Student: The target is an NYN domain-containing protein from Eubacteriales: MKTAILVDGGFYTRRAQKVFGDISAKDRATELVNYCKRHLNSHGENNDLYRIFYYDCPPTSKRIYHPFLQKQVEQIILISGDSDFVSAAKLARREGIDFILDPLGAPIKPDLFEHIDGLRTCDKAYTQNVTAIHKK

The starting antibody Fv, with heavy (HC) and light (LC) chains each numbered sequentially, is: VH: QVQLQQSGSELVRPGASVKLSCKASGYNLTYVTMHWVKQRPGQGLEWIGTIRPATERIYYDEKFKNKATLTVDTSSSTAFMQLSSLTSEDSAVYFCTRIDLRRIPGQGFDYWGQGTLVTVSA VL: QAVVTQESALTTSPGETVTLTCRSSTGAVTENNYANWVQEKPDHFFTGLIGDMGVRLPGVPARFSGSLIGHKAALTITGAQTEDESVYFCALPGNRHWVFGGGTKLTVL

In silico complex, binder last:
């Protein structure tokens, strides 16, 4: 499946720093690219990368949903956990685009959860440090 | 307690349609994907398709995309599968099962319905 | 379409360790394939055992474990019991679908 990966850069950097510690910006970027590659081949999927979109500012639904994506991709993987993406998820649904959220083990809002097609995190280190919410 | 209760067995004629039900209890249907699986005697399991009740997103295996129709009624917490243009090849036991999307890690087919026997007889 | 292959039958004894395997026709199974394991007991009584390759599902005894062995998904029963005599199915995910194996009939004598 042709896949776009959308990254909230601030969110990724803070989560990765908390879980893996401080490293250089260059090494963090390499880590992110490798993490995105895991998403493309995760769950027995055979995905073709369209593009990685990296956002320096917290994205909103209008900033992450680009109109031409509906003609170029079948799946969006969003690495973020702290923005209101309900409108973007609804737009993806109307266009037949799968909307997958990776919150890197952070809790998500119930109203967002009801509008996404999947929820996954591709490194166990992110889920091992989540406290009482995921325990049982 | 999580439970999936399926409708009773069906005896139907070739060319007819049947609508099977799977009533969920003990959880919010919006947490899961619902899946349907076919088992013929002496054969393994065939995955038919899935529905995400919260979004109504549906995927079918290619073999079943013109045979099965998945729907859901969230107000009654019930998933449905309609099988159309029935033939003897559709005689099987049909199961509903779920995956709880909140389980990270540990998403899997954790709870199963008891199955519904469909017999297609001329 | 992928074919998922399991041993057709295995025999073990109470107290022994037995391992069931699951492979894909499309390539090696990896930790990122997130294999599932399901038990069928008599009269079509199905229960989930393992999700995400190695995570025990609710109520599953600790003697059941999932792992990756030699590019195959594996279900290991450590200290098999007579009640473990069942048919065991693996399932492998793909894009927008799942594929079940043919099942392994485990006999415990």
């Amino acid at each position: 499946m042709k896949t776009a990966i959308l990254v909230d850069g601030g969110f990724y950097t803070r989560r990765a720093q908390k879980v893996f510690g401080d490293i250089s910006a260059k090494d963090r970027a390499t880590e992110l690219v490798n993490y995105c590659k895991r998403h493309l081949n995760s769950h027995g999927e055979n995905n073709d990368l369209y593009r990685i979109f990296y956002y320096d500012c917290p994205p909103t639904s209008k900033r992450i949903y680009h109109p031409f994506l509906q003609k170029q991709v079948e799946q969006i993987i969003l690495i973020s956990g702290d923005s209101d993406f309900v409108s973007a998820a609804k737009l993806a649904r109307r266009e037949g685009i799968d909307f997958i959220l990776d919150p890197l083990g952070a809790p998500i809002k119930p109203d967002l959860f009801e509008h996404i097609d999947g929820l996954r995190t591709c490194d166990k280190a992110y889920t091992q440090n989540v406290t009482a919410i995921h325990k049982k | 307690q999580v439970q999936l209760q399926q409708s009773g067995s069906e005896l139907v004629r070739p060319g007819a349609s049947v609508k099977l039900s799977c009533k969920a209890s003990g959880y919010n249907l919006t947490y899961v994907t619902m899946h349907w699986v076919k088992q013929r005697p002496g054969q393994g399991l065939e995955w038919i398709g899935t529905i995400r009740p919260a979004t109504e997103r549906i995927y079918y295996d290619e073999k079943f995309k013109n045979k099965a129709t998945l729907t859901v009624d969230t107000s009654s917490s019930t998933a449905f599968m309609q099988l159309s243009s029935l033939t003897s090849e559709d005689s099987a036991v049909y199961f509903c099962t779920r995956i709880d999307l909140r389980r990270i890690p540990g998403q899997g087919f954790d709870y199963w319905g008891q199955g519904t026997l469909v017999t297609v007889s001329a | 379409q992928a074919v998922v292959t399991q041993e057709s039958a295995l025999t073990t004894s109470p107290g022994e360790t037995v391992t069931l395997t699951c492979r894909s026709s499309t390539g090696a199974v990896t930790e990122n394939n997130y294999a599932n394991w399901v038990q069928e007991k008599p009269d079509h009584f199905f229960t989930g055992l393992i999700g995400d390759m190695g995570v025990r599902l609710p109520g599953v005894p600790a003697r059941f474990s999932g792992s990756l062995i030699g590019h195959k998904a594996a279900l290991t029963i450590t200290g098999a019991q007579t009640e473990d005599e069942s048919v065991y199915f693996c399932a492998l995910p793909g894009n927008r679908h799942w594929v079940f194996g043919g099942g392994t009939k485990l006999t415990v004598l």

Tutor: All structures and binding effects here are model predictions, so experiments might show otherwise.

Student: Would HC R57N and R102E with LC P93H alter binding?

Tutor: Yes, predicted binding is far weaker, with no reliable pose. The mutant gives up HC Arg57's salt bridges to target Asp98 and Asp117, and replaces HC Arg102 against target Phe113 and LC Pro93 against target His43.

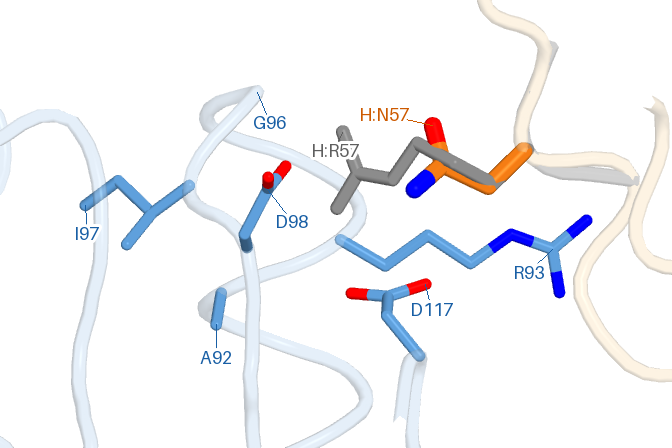
HC R57N overlaid on the parent pose near target Asp98 and Asp117, with old side chains gray, new ones orange and target residues blue. Throughout, dashed lines are the polar contacts of just the one model drawn; the discussion ignores those that don't recur across predictions.

Student: Is binding enhanced by HC T55I?

Tutor: Yes, enhanced in the prediction, so this becomes the parent sequence. Isoleucine keeps threonine's packing on target Arg93 and His115, reaches Asp117 and adds a backbone hydrogen bond to Arg93. The larger, nonpolar side chain probably fills this space better.

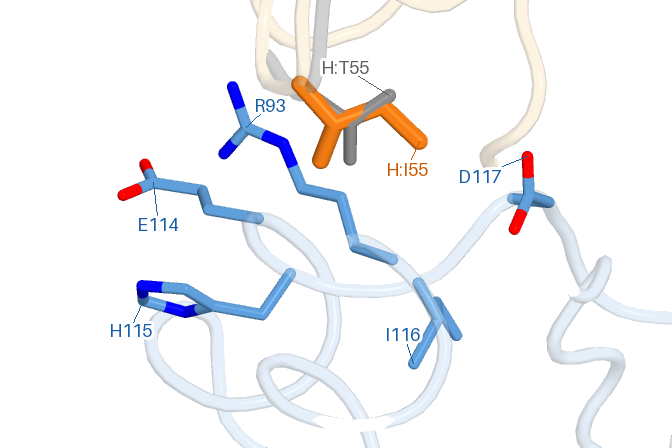
HC T55I beside target Arg93, His115 and Asp117.

Student: Evaluate HC L101Y with LC E31N and Y34D: better, worse or equivalent?

Tutor: A far worse predicted binder, which cannot be placed confidently. In the parent, HC Leu101 rests on target Phe113 and LC Tyr34 on target His43, while LC Glu31 has no steady contact. Disturbed packing may be responsible.

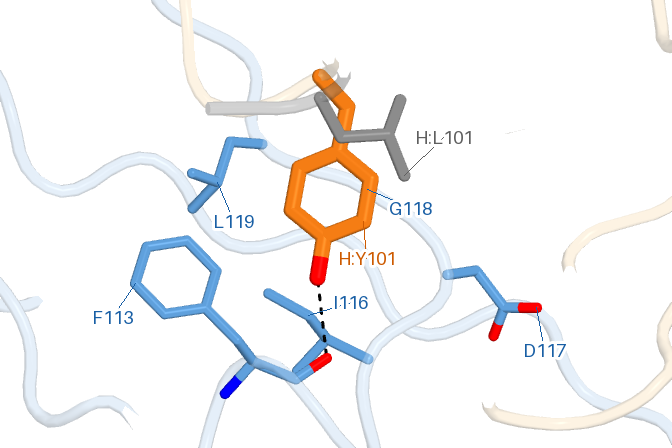
HC L101Y near target Phe113 and Leu119.

Student: After HC I55R and R102Y with LC P93A and N95W, does binding go down?

Tutor: Yes, predicted binding drops sharply, leaving no dependable pose. HC Arg55 would put positive charge near target Arg93, and tryptophan cannot readily copy LC Asn95's hydrogen bonds to target Glu45 and Asn47. The other changes may also contribute.

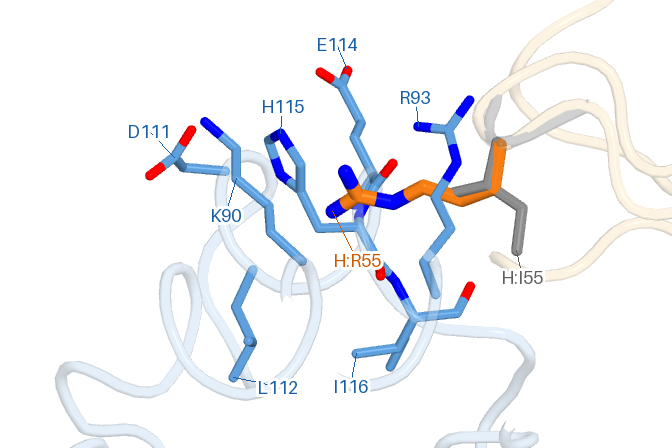
HC I55R overlaid on the parent pose near target Arg93 and His115.

Student: Does the antibody bind better with HC I104L and P105H plus LC R96F?

Tutor: No, it is predicted to bind far worse, and its placement is uncertain. Phenylalanine cannot supply LC Arg96's salt bridge to target Asp98 or its hydrogen bond to the Glu74 backbone. The HC changes also affect residues lying against target Leu119 and Thr127.

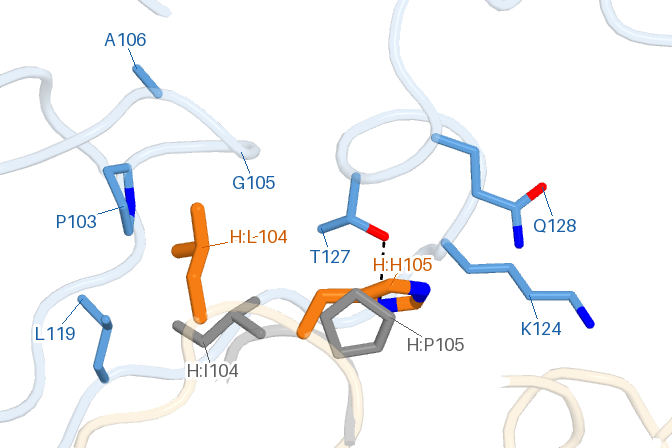
HC I104L and P105H near target Leu119 and Thr127.

Student: Do HC T30K and Y31D with LC N32E and A35P leave binding unchanged?

Tutor: No, predicted binding rises, and this mutant becomes the parent sequence. HC Asp31 still meets target Phe113, and LC Glu32 stays against target Arg38, where negative charge plausibly helps. HC Lys30 only grazes the target and LC Pro35 has no steady contact. LC Met53 gains contact with target Lys124, while LC Tyr34 leaves target His43. No single change can be credited.

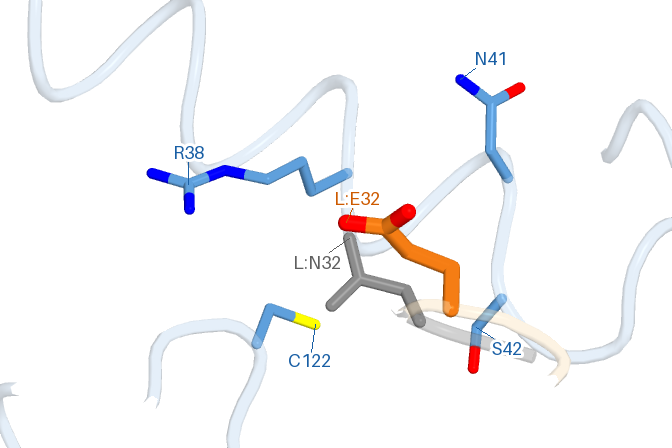
LC N32E beside target Arg38 and Ser42.

Student: Would HC D31G and E56P with LC G94S and N95S make any difference?

Tutor: Yes, modelled binding is weaker and the pose shifts. HC Gly31 loses target Phe113, and LC Ser95 trades contacts with target Met1 and Asn47 for a backbone bond to Gly44. HC Arg52 also loses its hydrogen bonds to the target backbone at Phe113 and Ile116.

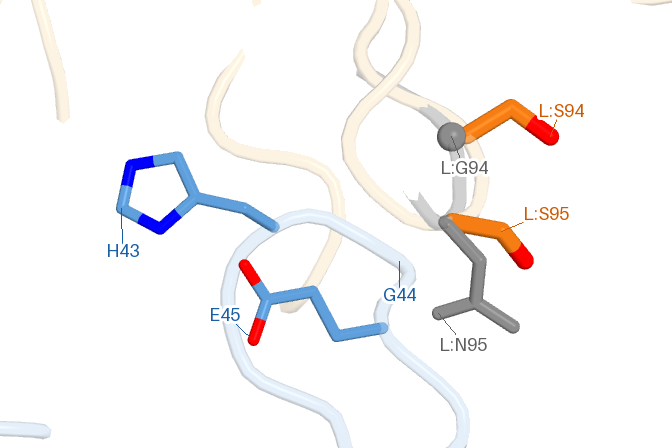
LC N95S and G94S near target His43, Gly44 and Glu45, with the parent overlaid on the new pose.

Student: Is binding enhanced by HC I55L, E56D and R102V with LC N33D?

Tutor: No, it is greatly diminished in the prediction, with no trustworthy pose. HC Glu56 and LC Asn33 only brush the target, so suspicion falls more on reshaping HC Ile55 or shortening HC Arg102, which lies against target Phe113 and Ile133.

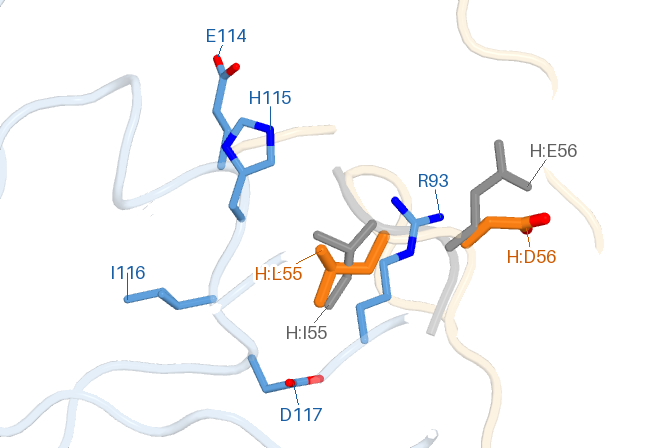
HC I55L and E56D near target Arg93 and His115.

Student: How does LC E32N, M53K and N95S compare with the parent?

Tutor: It is a far worse predicted binder. LC Asn32 loses target Arg38. LC Lys53 loses methionine's packing on target Cys122 and Asp123 and puts like charge beside Lys124. LC Ser95 bonds to target Glu45 but gives up Met1 and Asn47. These losses may add up.

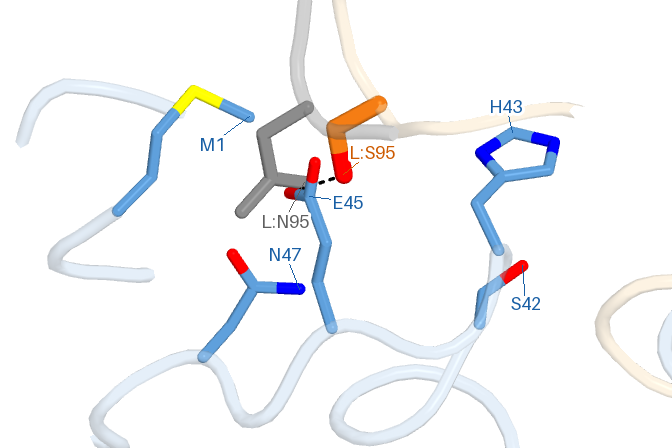
LC N95S near target Met1, Glu45 and Asn47.

Student: Does binding fall after HC R57E with LC N33E, P93E and R96F?

Tutor: Yes, predicted binding falls steeply, and no convincing pose emerges. Both arginines that pair with target Asp98 are gone, and HC Glu57 would probably repel that aspartate and Asp117.

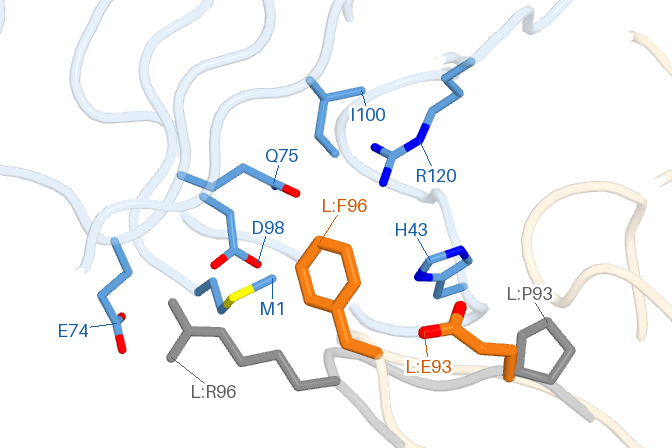
LC R96F and P93E overlaid on the parent pose near target Met1, His43 and Asp98.

Student: Does the antibody bind better with LC E32Y?

Tutor: No, about the same by prediction, so the parent sequence stays. Tyrosine keeps contact with target Arg38 and adds Ser42 and Cys122, but the backbone bond to His43 disappears. Extra packing may offset the lost bond and charge, so an acid seems optional here.

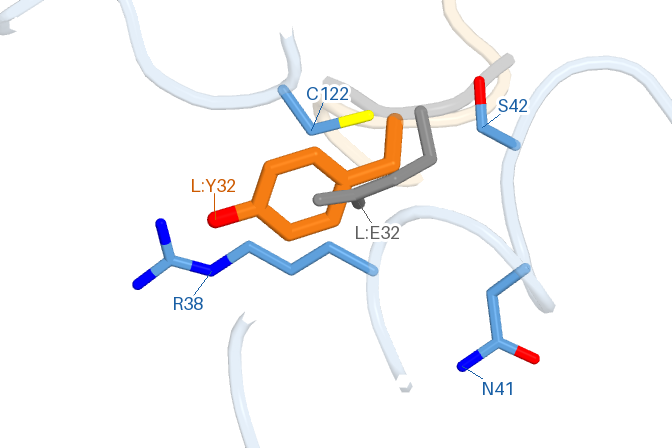
LC E32Y beside target Arg38, Ser42 and Cys122.

Student: Do HC R52D, I55L, R57Y and R102T leave binding unchanged?

Tutor: No, computed binding drops heavily, without a credible pose. HC Arg52's hydrogen bonds to the target backbone and HC Arg57's salt bridges are given up together. Losing positive charge near target Asp98 and Asp117 is a plausible cause.

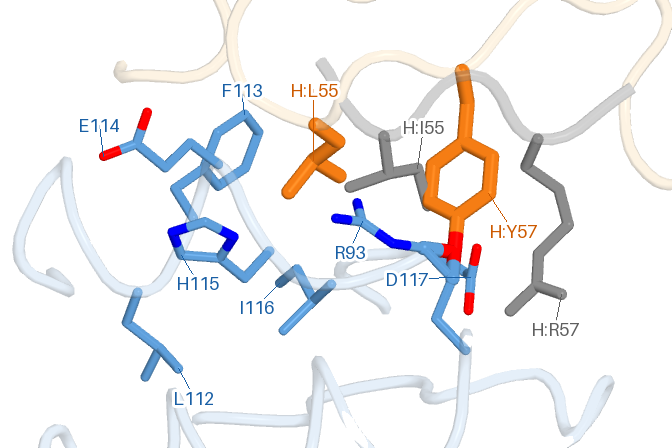
HC I55L and R57Y near target Arg93, His115 and Asp117.

Student: Would HC I55W and R57N with LC E32Q and N95Q bind any differently?

Tutor: Yes, far more weakly in the prediction. HC Asn57 hydrogen-bonds to target Asp117 but forms neither salt bridge, and HC Trp55 loses target His115. The LC glutamines keep their predecessors' contacts, which points tentatively to the HC changes.

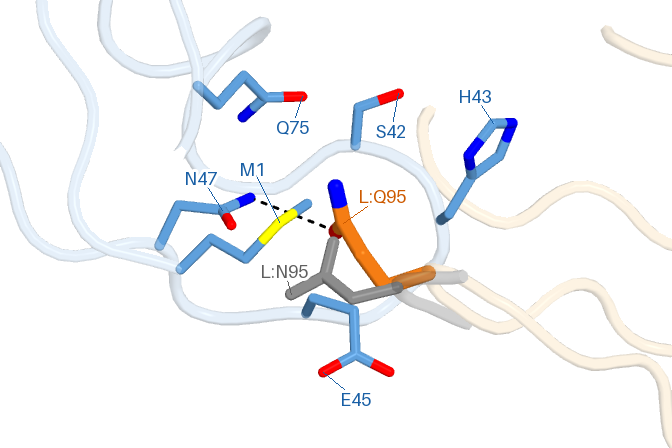
LC N95Q near target Met1, Glu45 and Asn47.

Student: Is binding enhanced by LC V29I, N33H and D52H?

Tutor: Yes, predicted binding is enhanced, and this becomes the parent sequence. Where asparagine hardly reaches the target, LC His33 lies against its Ser42, His43 and Gly44 and hydrogen-bonds to the Gly44 backbone. LC His52 grazes target Thr121, and LC Ile29 has no steady contact. LC Glu32 trades its backbone bond for more packing. LC His33 is the likeliest contributor, though it is not tested alone.

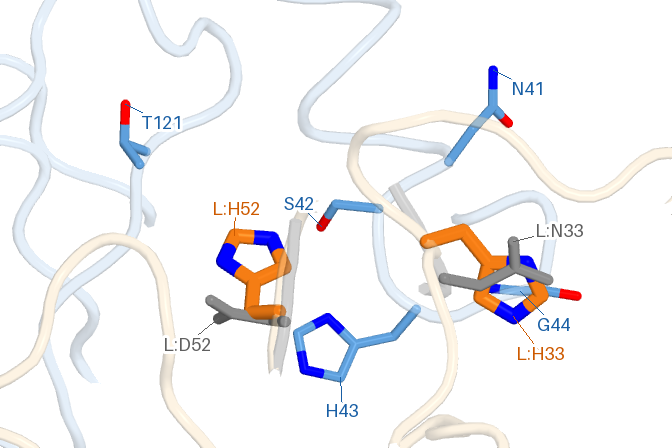
LC N33H and D52H near target Ser42, His43, Gly44 and Thr121.

Student: Is HC R57Q and R103G with LC R96E better, worse or equivalent?

Tutor: Far worse by prediction, with no settled pose. HC Arg103 has no steady contact to lose, but target Asp98 again loses both arginine partners and would probably be repelled by LC Glu96.

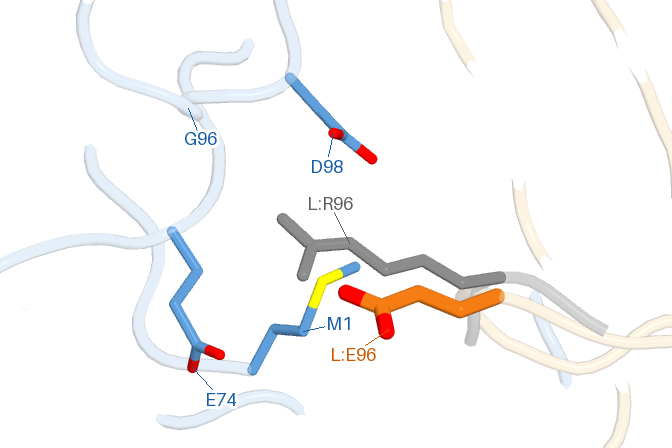
LC R96E overlaid on the parent pose near target Glu74 and Asp98.

Student: Does binding go down after HC L101R?

Tutor: Yes, predicted binding goes far down. Arginine leaves leucine's place on target Phe113 and forms a salt bridge with Asp98, close to the like-charged Arg120. The pose shifts, and HC Arg52 loses both bonds to the target backbone. The new salt bridge apparently cannot repay the lost fit.

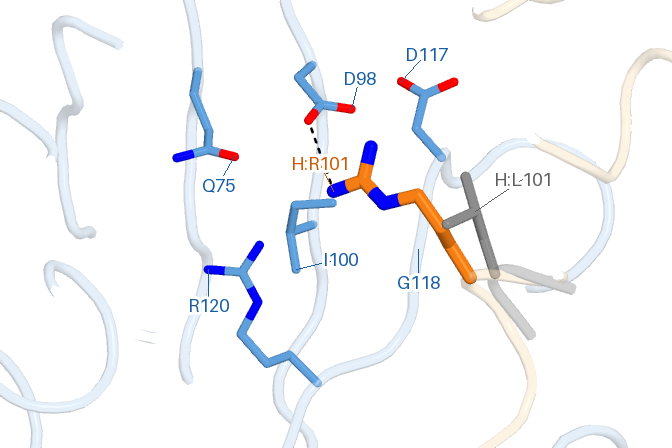
HC L101R near target Asp98 and Arg120, with the parent overlaid on the new pose.

Student: Does the antibody bind better with HC A54Y and R57T plus LC P93N?

Tutor: No, predicted binding is far worse, and the pose is unresolved. Threonine cannot make HC Arg57's salt bridges, tyrosine may crowd target Glu114 where HC Ala54 fits, and LC Pro93's packing on target His43 is at risk.

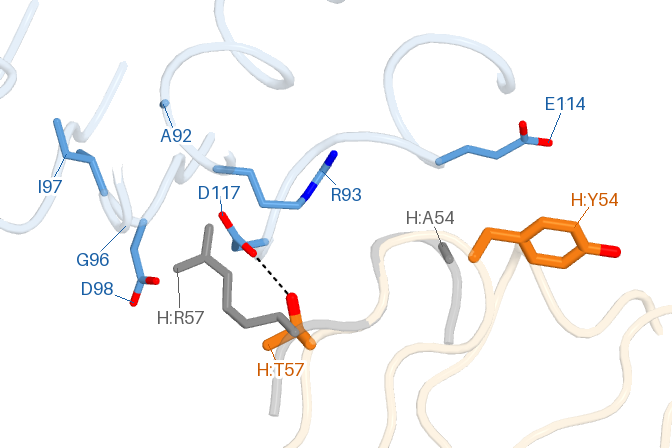
HC R57T and A54Y near target Asp98, Glu114 and Asp117.

Student: Which design is best overall?

Tutor: The one carrying HC T30K, Y31D and T55I with LC V29I, N32E, N33H, A35P and D52H. It is predicted to bind far better than the starting antibody, with a confident interface: VH: QVQLQQSGSELVRPGASVKLSCKASGYNLKDVTMHWVKQRPGQGLEWIGTIRPAIERIYYDEKFKNKATLTVDTSSSTAFMQLSSLTSEDSAVYFCTRIDLRRIPGQGFDYWGQGTLVTVSA VL: QAVVTQESALTTSPGETVTLTCRSSTGAITEEHYPNWVQEKPDHFFTGLIGHMGVRLPGVPARFSGSLIGHKAALTITGAQTEDESVYFCALPGNRHWVFGGGTKLTVL

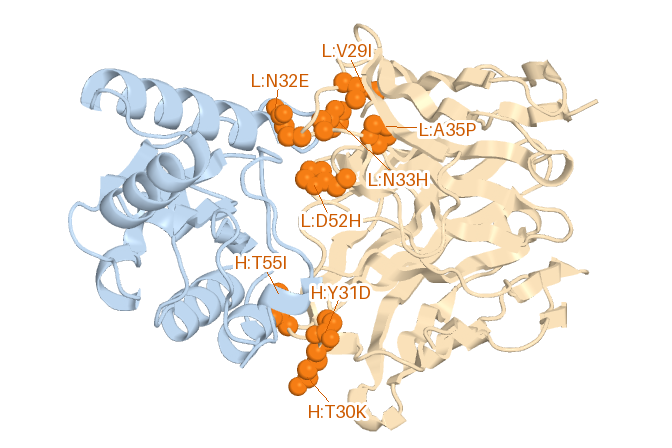
The final complex, with the target pale blue, the antibody pale orange and changed side chains as orange spheres.

Student: What does this target want from a binder?

Tutor: The predictions favor arginines at HC 57 and LC 96 for target Asp98, with HC Arg57 also pairing with Asp117, and HC Arg52 bonding to the target backbone. Every mutant replacing one of them fares far worse, though always alongside other changes.

Single changes support nonpolar packing: HC Ile55 over threonine against target Arg93 and His115, and HC Leu101 over arginine against target Phe113. HC Arg102 shares that phenylalanine and appears worth keeping.

Along the target's Arg38 to Asn47 stretch, the predictions favor glutamate or tyrosine at LC 32, and more tentatively LC His33, Pro93 and Asn95. LC Glu31 and Glu32 both form salt bridges with target Arg38 in the best design, while LC Met53 covers target Thr121 to Lys124.

They argue against acids facing target Asp98, positive charge at HC 101, and new contacts that come at the cost of the established pose.